User: The target is an Hpt domain-containing protein from a Pseudomonadota bacterium.

Target sequence: MHKGILDAEIVQGLVDLETDGSPGLIAELLALLQDSAPQAFDAIATGIARADAPAVSSAAHSLKSSFANLGATDLSRVCMEIEQGARRGDLGGAAERLGELKAGFPAVEQALRELTLSLAK

Starting binder sequence: MKDLVKEILKIIKETKDKPHNPEDLIEAVAEKAIEKNPGGVSVRAIKKIVAIVVHLVFPSNFSEKDDDN

Modelled complex:
Amino acid sequence: MHKGILDAEIVQGLVDLETDGSPGLIAELLALLQDSAPQAFDAIATGIARADAPAVSSAAHSLKSSFANLGATDLSRVCMEIEQGARRGDLGGAAERLGELKAGFPAVEQALRELTLSLAK
Amino acid sequence: MKDLVKEILKIIKETKDKPHNPEDLIEAVAEKAIEKNPGGVSVRAIKKIVAIVVHLVFPSNFSEKDDDN
């Protein structure tokens, strides 16, 4: 299964939720993530460009929770680093970390998509 | 019942005075979702799914800050 991309314990929790009467759940959650994550990426980028640390912190905090809940714990940690820096007024590494999020996001999408396909059988 | 995520999204949209933080919104939405879904999904499962959905859509509330003005 999707070792190293998604946390196995969190993935099992999602599988249990879907198989316990919520068919198509993970596919729906992936669709929501695919809609919300680019918006959060844009909010972080805009906040960096405007030196708006509260906006960066808020967007990073929300994305951190989204990734954590879906098992993307490595990307969640990157979001936490952006959030923590922004909370102390330091946006110095935020653009690079945003690049890491954007680079890593397709693998998370693929892992979640493969998970939904394995459950549809 | 089959479209629990869609029902949760509808409840979120219908919440006029959205709480300042996602935890308060999760509680309010979960209460309504449990009330509407008495059948094939456990209360515990509904609460977990609501929490996930709220965290996924809560960033969109940035535009609603402008609506409050």

Advisor: All structures and binding outcomes here are predicted from models of the binder with its target, not measured.

User: What happens with threonine in place of the binder's Asp3?

Advisor: The mutant ranks better and becomes the baseline. Asp3, in a loop, has no stable contact, whereas threonine packs against the target's Glu28 and hydrogen-bonds to it. Trading a negative charge for a hydroxyl probably suits this acidic neighbor, even though the binder's His55 loses its contacts with target Ser65 and Ser66.

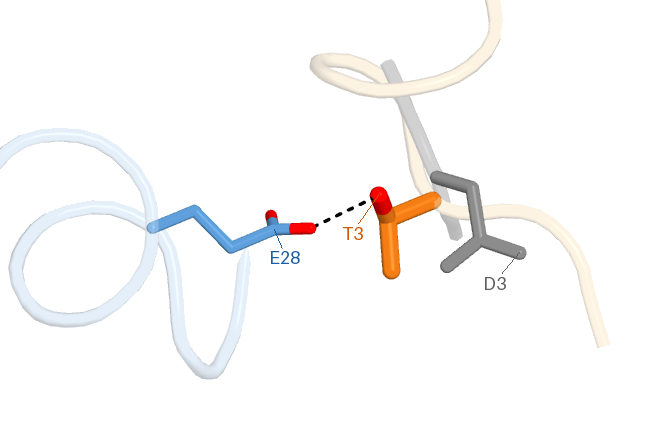
Threonine in place of Asp3 beside Glu28, with the old side chain gray, the new one orange and target residues blue. Throughout, dashed lines are the polar contacts of just the one model drawn; the text counts only contacts that most of the models share.

User: How about histidine in place of Val41, alanine in place of Ile49 and isoleucine in place of Leu56?

Advisor: This ranks far worse. His41 gains a hydrogen bond to target Ser22, but in helix 3, Ala49 gives up the packing on target Leu17 and Leu25, and Ile56 holds only Leu32 of the target residues that leucine covers. Lost hydrophobic packing is a plausible cause, though no single substitution can be blamed.

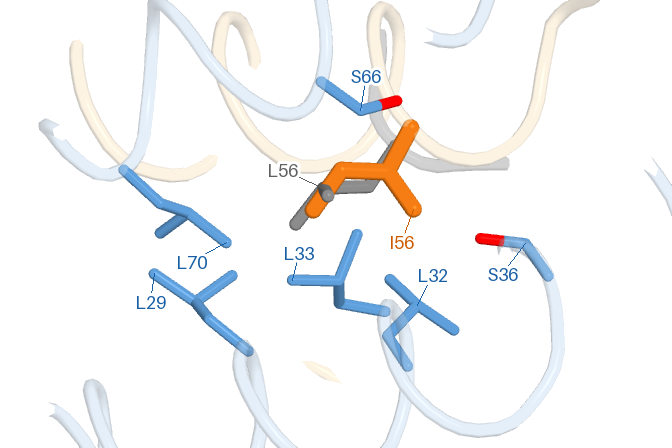
Isoleucine in place of Leu56, with target Leu29, Leu32, Leu33 and Ser66.

User: And proline in place of Ile49, leucine in place of Val57 and glutamate in place of Phe58?

Advisor: By the model, this mutant is far less likely to bind. The binder shifts on the target: Pro49 keeps target Leu17 but loses Leu25, and Leu57 leaves target Leu32. Proline may also distort helix 3. A new hydrogen bond from Glu58 to target Ser62 evidently does not compensate.

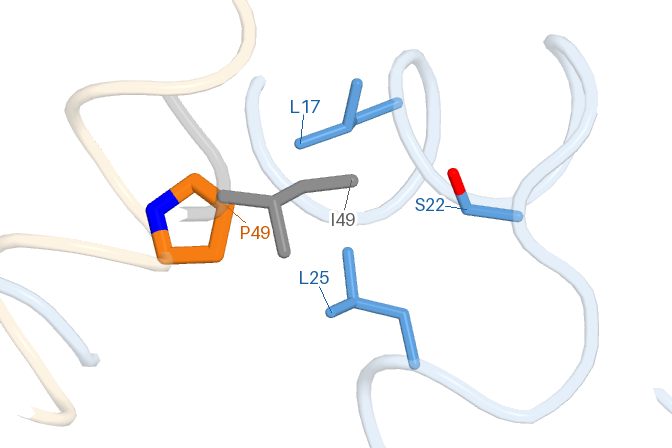
Proline in place of Ile49, with target Leu17, Ser22 and Leu25.

User: What about valine in place of Thr3, arginine in place of Lys6 and leucine in place of Val53?

Advisor: Together they are predicted to be very harmful. Valine lacks threonine's hydroxyl and loses the hydrogen bond to target Glu28, while Arg6 does not keep lysine's salt bridge to it. Leu53 moves from target Leu32 to Leu29, and the binder's Leu9 also leaves Leu32. Any of these losses could contribute.

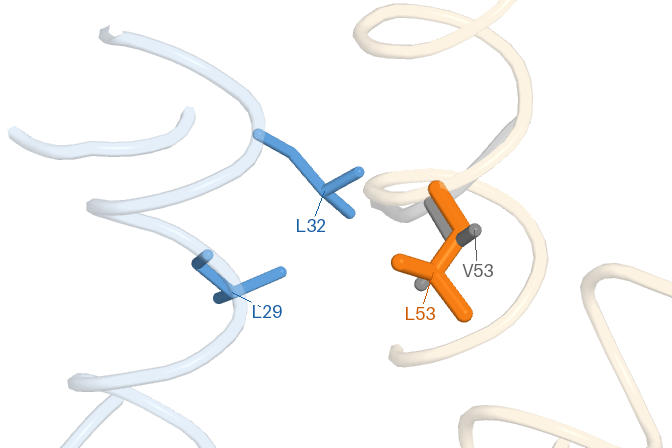
Leucine in place of Val53, with target Leu29 and Leu32.

User: How does the binder fare with proline in place of Gly40, serine in place of Ala45 and isoleucine in place of Leu56?

Advisor: It ranks better, and this mutant is the new baseline. Ala45 only grazes the target, but serine's hydroxyl hydrogen-bonds to target Asp20, and the binder's Ser42 adds a backbone bond there. Pro40 hardly reaches the target, though it may stiffen its loop. Ile56 now packs on target Leu29, Leu32, Ser66 and Leu70, and the binder's His55 regains its contacts. Isoleucine at 56 thus appears in both a worse and a better mutant, so its companions seem to matter.

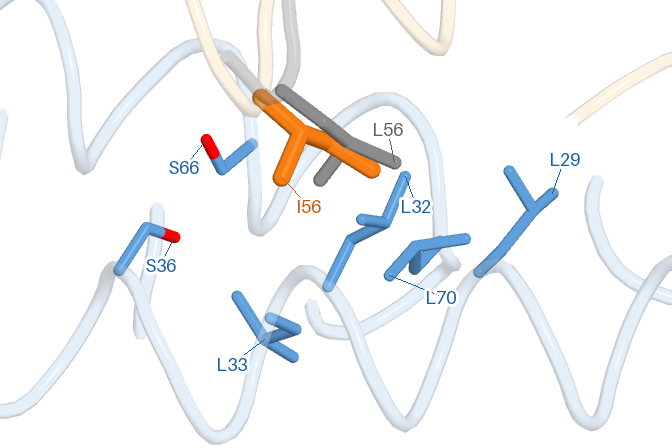
Isoleucine in place of Leu56, with target Leu29, Leu32, Ser66 and Leu70.

User: What does isoleucine in place of Val53 do?

Advisor: It is predicted to be harmless, with no real gain, so the baseline stays. Both branched side chains pack on target Leu32, and the extra carbon finds no new partner.

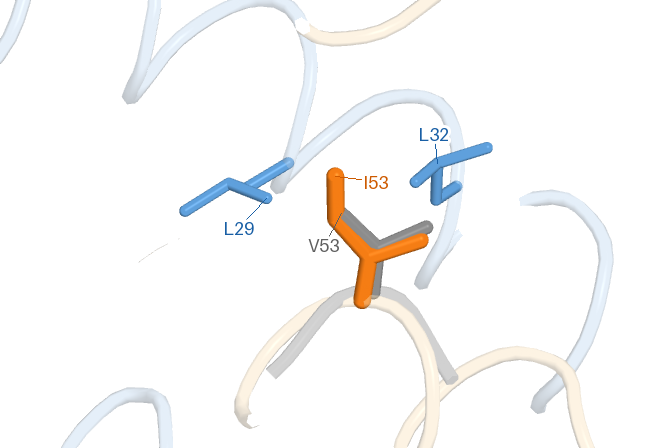
Isoleucine in place of Val53, with target Leu29 and Leu32.

User: And glutamine in place of Lys6?

Advisor: The ranking is about the same, and valine at 53 and lysine at 6 both remain in the baseline. Lys6, in helix 1, now only brushes target Glu28, as does glutamine, so the positive charge appears dispensable.

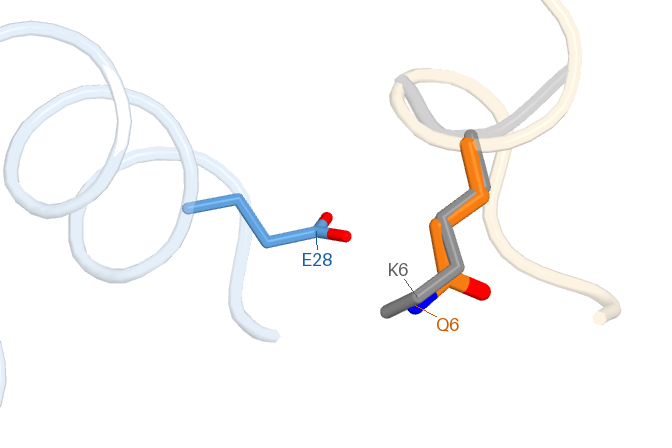
Glutamine in place of Lys6, beside target Glu28.

User: What about alanine in place of Val41, proline in place of Ser45, asparagine in place of Phe58 and glutamate in place of Asp67?

Advisor: The combination ranks worse. Ala41 loses valine's contact with target Gly21, Pro45 has no hydroxyl for target Asp20, and the binder's Ser42 lets go of Asp20 too. Releasing this target loop probably outweighs the bond Asn58 gains to target Ser62. Position 67 makes no lasting contact either way.

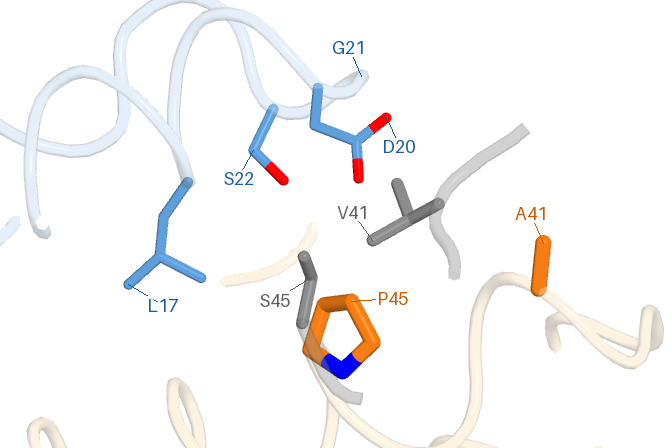
Proline in place of Ser45 and alanine in place of Val41, with target Leu17, Asp20, Gly21 and Ser22.

User: And tyrosine in place of Thr3, asparagine in place of Val5 and phenylalanine in place of Ser45?

Advisor: The model makes binding far less likely and cannot place the binder reliably, so the new contacts are unknown. In the baseline, Thr3 and Val5 lie against target Glu28 and Ser45 bonds to target Asp20. Large rings may fit poorly where small hydroxyl side chains serve.

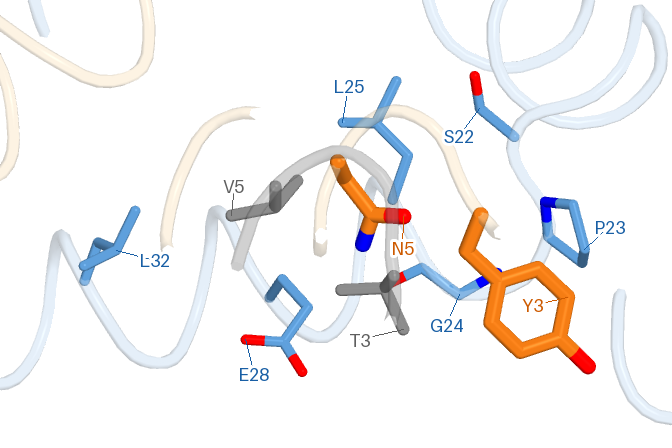
Asparagine in place of Val5 and tyrosine in place of Thr3, with target Leu25, Glu28 and Leu32.

User: What comes of arginine in place of Val5, lysine in place of Pro40 and threonine in place of Ser42?

Advisor: A large drop in the ranking. Arg5 packs on target Glu28 and Leu32, but the binder's Thr3 loses its bond to Glu28 and its Leu9 leaves Leu32, perhaps crowded out. Thr42 keeps a hydrogen bond to target Asp20 without serine's backbone bond, and Lys40 merely skims target Gly21. Adding positive charge near acidic residues is apparently not enough.

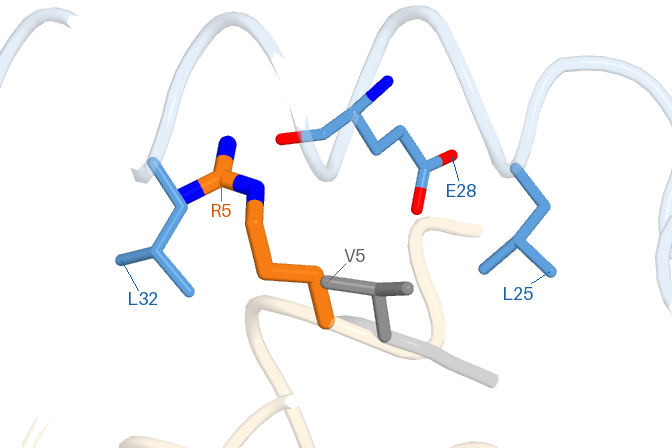
Arginine in place of Val5, with target Leu25, Glu28 and Leu32.

User: How about glutamate in place of His20, glutamine in place of His55 and lysine in place of Phe62?

Advisor: The set is predicted to be neutral and is not carried forward. Gln55 exchanges histidine's contacts with target Ser65 and Ser66 for a hydrogen bond to target Asn69, possibly an even trade on this polar patch. Binder positions 20 and 62 have little or no contact before or after.

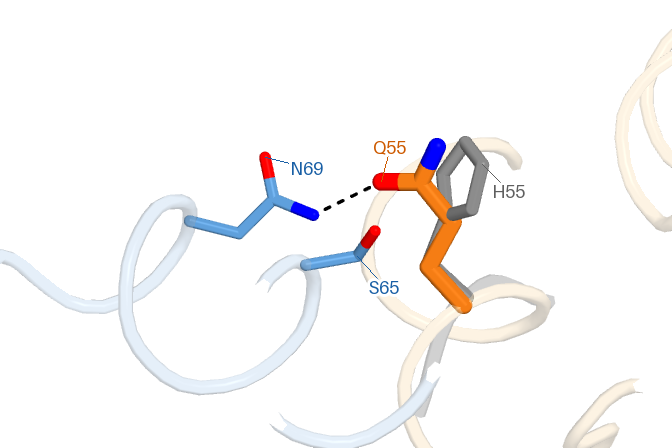
Glutamine in place of His55, with target Ser65 and Asn69.

User: And arginine in place of Lys6, glutamate in place of Ser45, serine in place of Lys48 and valine in place of Ile56?

Advisor: This mutant ranks far below the baseline. Glu45 brings a negative charge close to target Asp20, and the bonds to Asp20 from binder positions 42 and 45 vanish, which suggests repulsion. The shorter Val56 stays among the target's leucines but loses Leu29, another possible cost. Arg6 and Ser48 contact much what the lysines do.

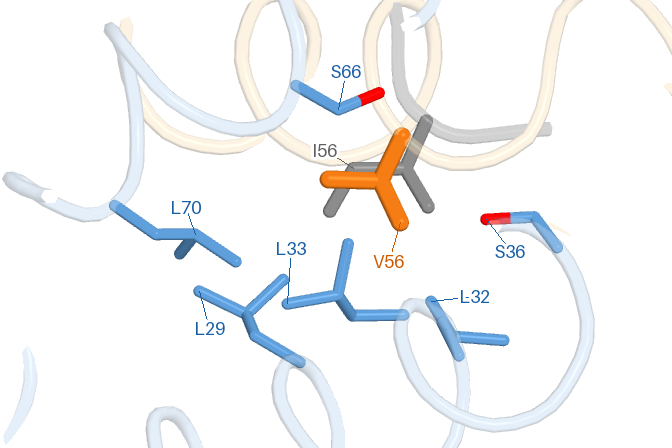
Valine in place of Ile56, with target Leu29, Leu32, Leu33 and Leu70.

User: What about asparagine in place of Ile52, threonine in place of Ile56 and glutamate in place of Ser63?

Advisor: These are predicted to be very harmful, and no dependable binding arrangement emerges. In the baseline, Ile52 packs on target Leu29 and Asn69, Ile56 sits among the target's leucines, and Ser63 just grazes target His61. Burying polar groups against leucines is generally costly and may explain the result.

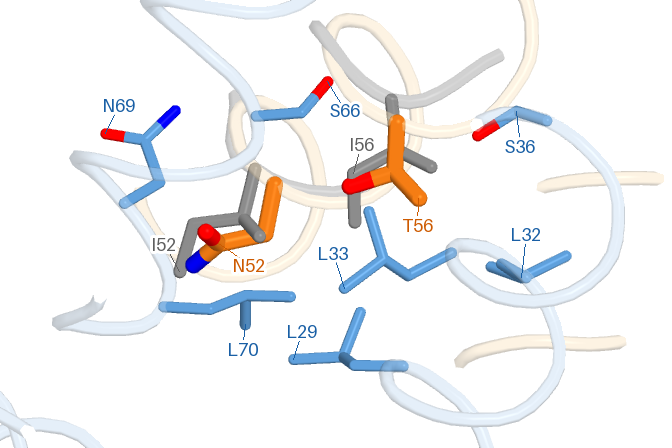
Threonine in place of Ile56 and asparagine in place of Ile52, with target Leu29, Leu32, Asn69 and Leu70.

User: What happens with serine in place of Met1, glutamine in place of Lys6, valine in place of Pro59 and leucine in place of Ser60?

Advisor: By the model, binding becomes more likely, and all four substitutions enter the baseline. Pro59 hardly meets the target, whereas valine packs on target Ser36, Ala40 and Ala59. Leu60 trades serine's backbone bonds to target Ser58 and Ser62 for packing on target Ser36 and Gln39. In helix 2, the binder's Pro22 and Glu23 also reach target His61.

The added packing at the end of helix 3 is the likeliest reason, as small target side chains leave room for nonpolar partners. Ser1 makes no stable contact and Gln6 alone is neutral, but neither Val59 nor Leu60 is tested separately.

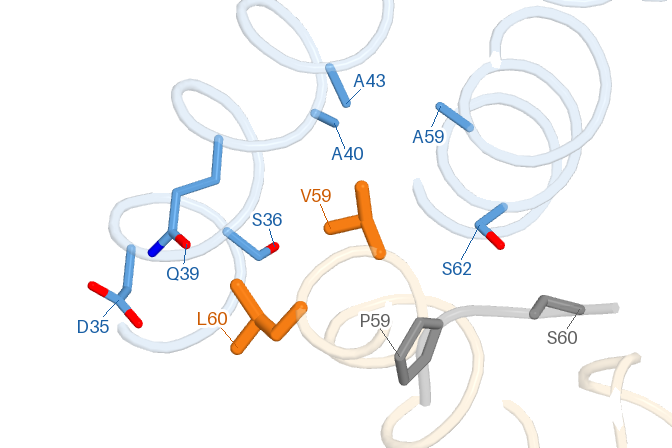
Valine in place of Pro59 and leucine in place of Ser60, with target Ser36, Gln39, Ala40 and Ala59.

User: And aspartate in place of Glu23, threonine in place of Ser42 and arginine in place of Ile49?

Advisor: The mutant ranks far worse, with its position on the target uncertain. Arginine puts a charge where Ile49 packs on target Leu17 and Leu25, a likely mismatch. The other substitutions could also disturb the baseline's bonds to target His61 and Asp20.

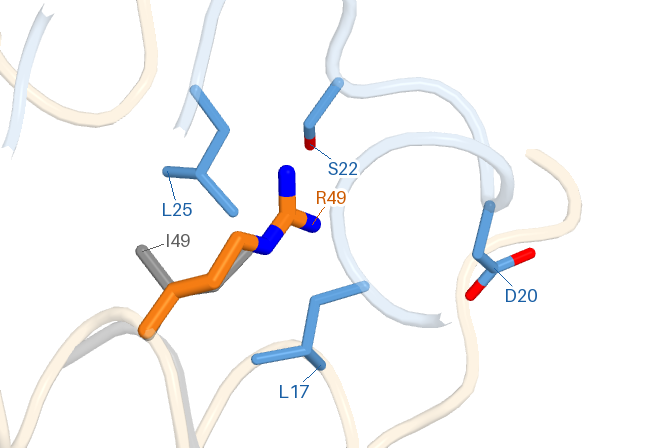
Arginine in place of Ile49, overlaid on the baseline's pose, with target Leu17, Asp20 and Leu25.

User: What does glutamate in place of Lys48 do?

Advisor: Reversing the charge is predicted to be harmless but no help, so lysine stays. Both side chains pack on target Leu17, presumably through their carbon stems. The binder loses its contacts with target His61 while gaining others, including a bond from His55 to target Asn69.

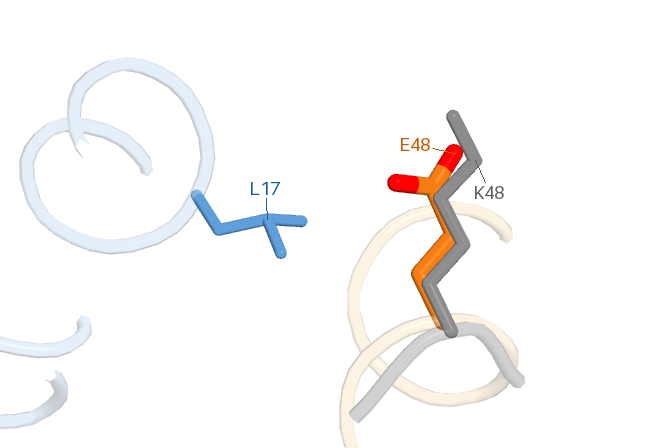
Glutamate in place of Lys48, beside target Leu17.

User: And tryptophan in place of Val57?

Advisor: That is predicted to be harmful. Valine packs on target Leu32, but tryptophan finds no steady partner, and the binder's Leu9 loses Leu32 as well. The contacts with target His61 also go, despite gains around target Ser62. The ring is probably too bulky for this spot.

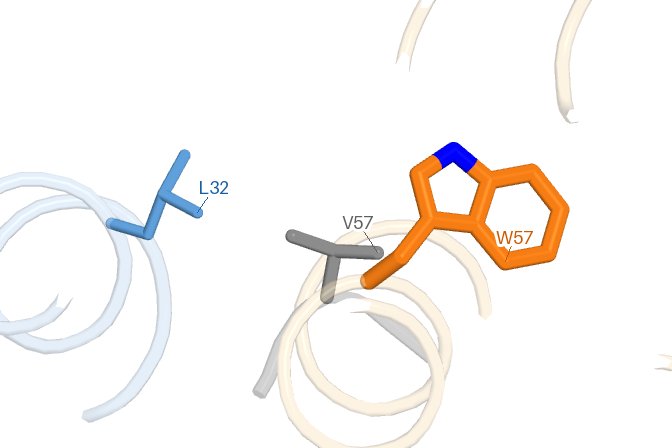
Tryptophan in place of Val57, beside target Leu32.

User: How about alanine in place of Glu23, isoleucine in place of Ser42, phenylalanine in place of His55 and methionine in place of Val57?

Advisor: This mutant is far less likely to bind, by the model, which settles on no trustworthy complex. The first three substitutions remove polar side chains from positions that bond to target His61, Asp20 and Ser66, and methionine lengthens the side chain facing target Leu32. Their separate effects are unknown.

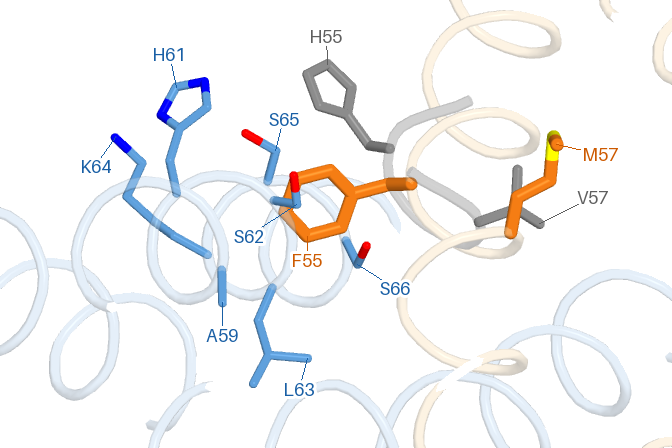
Phenylalanine in place of His55 and methionine in place of Val57, overlaid on the baseline's pose, with target Ser62, Ser65 and Ser66.

User: Which design is best overall, and what does this target want?

Advisor: The best carries Ser1, Thr3, Gln6, Pro40, Ser45, Ile56, Val59 and Leu60. It ranks far better than the start, and its interface is predicted with confidence.

Final binder sequence: SKTLVQEILKIIKETKDKPHNPEDLIEAVAEKAIEKNPGPVSVRSIKKIVAIVVHIVFVLNFSEKDDDN

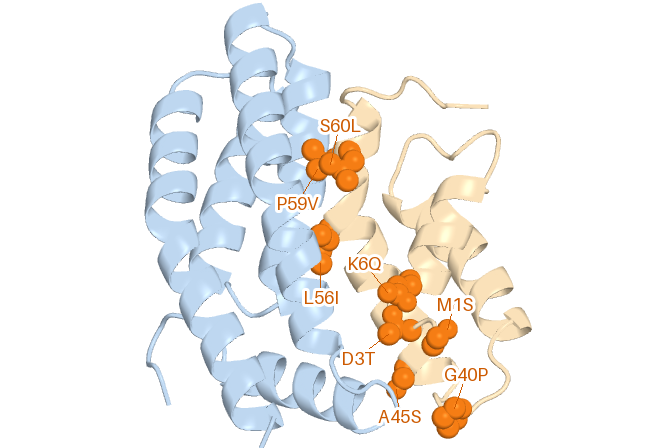
The final complex, with the target pale blue, the binder pale orange and side chains that differ from the start as orange spheres.

The predictions favor aliphatic side chains at binder positions 49, 52, 53, 56 and 57, supported by Leu9, against the target's Leu17, Leu25, Leu29, Leu32 and Leu33. Val59 and Leu60 extend that face toward target Ala40 and Gln39. At the acidic edges, they favor small hydroxyl side chains: Thr3 for target Glu28, and Ser42 and Ser45 for target Asp20. Binder positions 6 and 48 tolerate a change of charge, and 53 accepts valine or isoleucine.

The predictions disfavor tryptophan at 57. With less certainty, since these substitutions come in groups, they also argue against alanine, proline or charge at 49, polar side chains at 52 and 56, and bulk or negative charge facing target Asp20.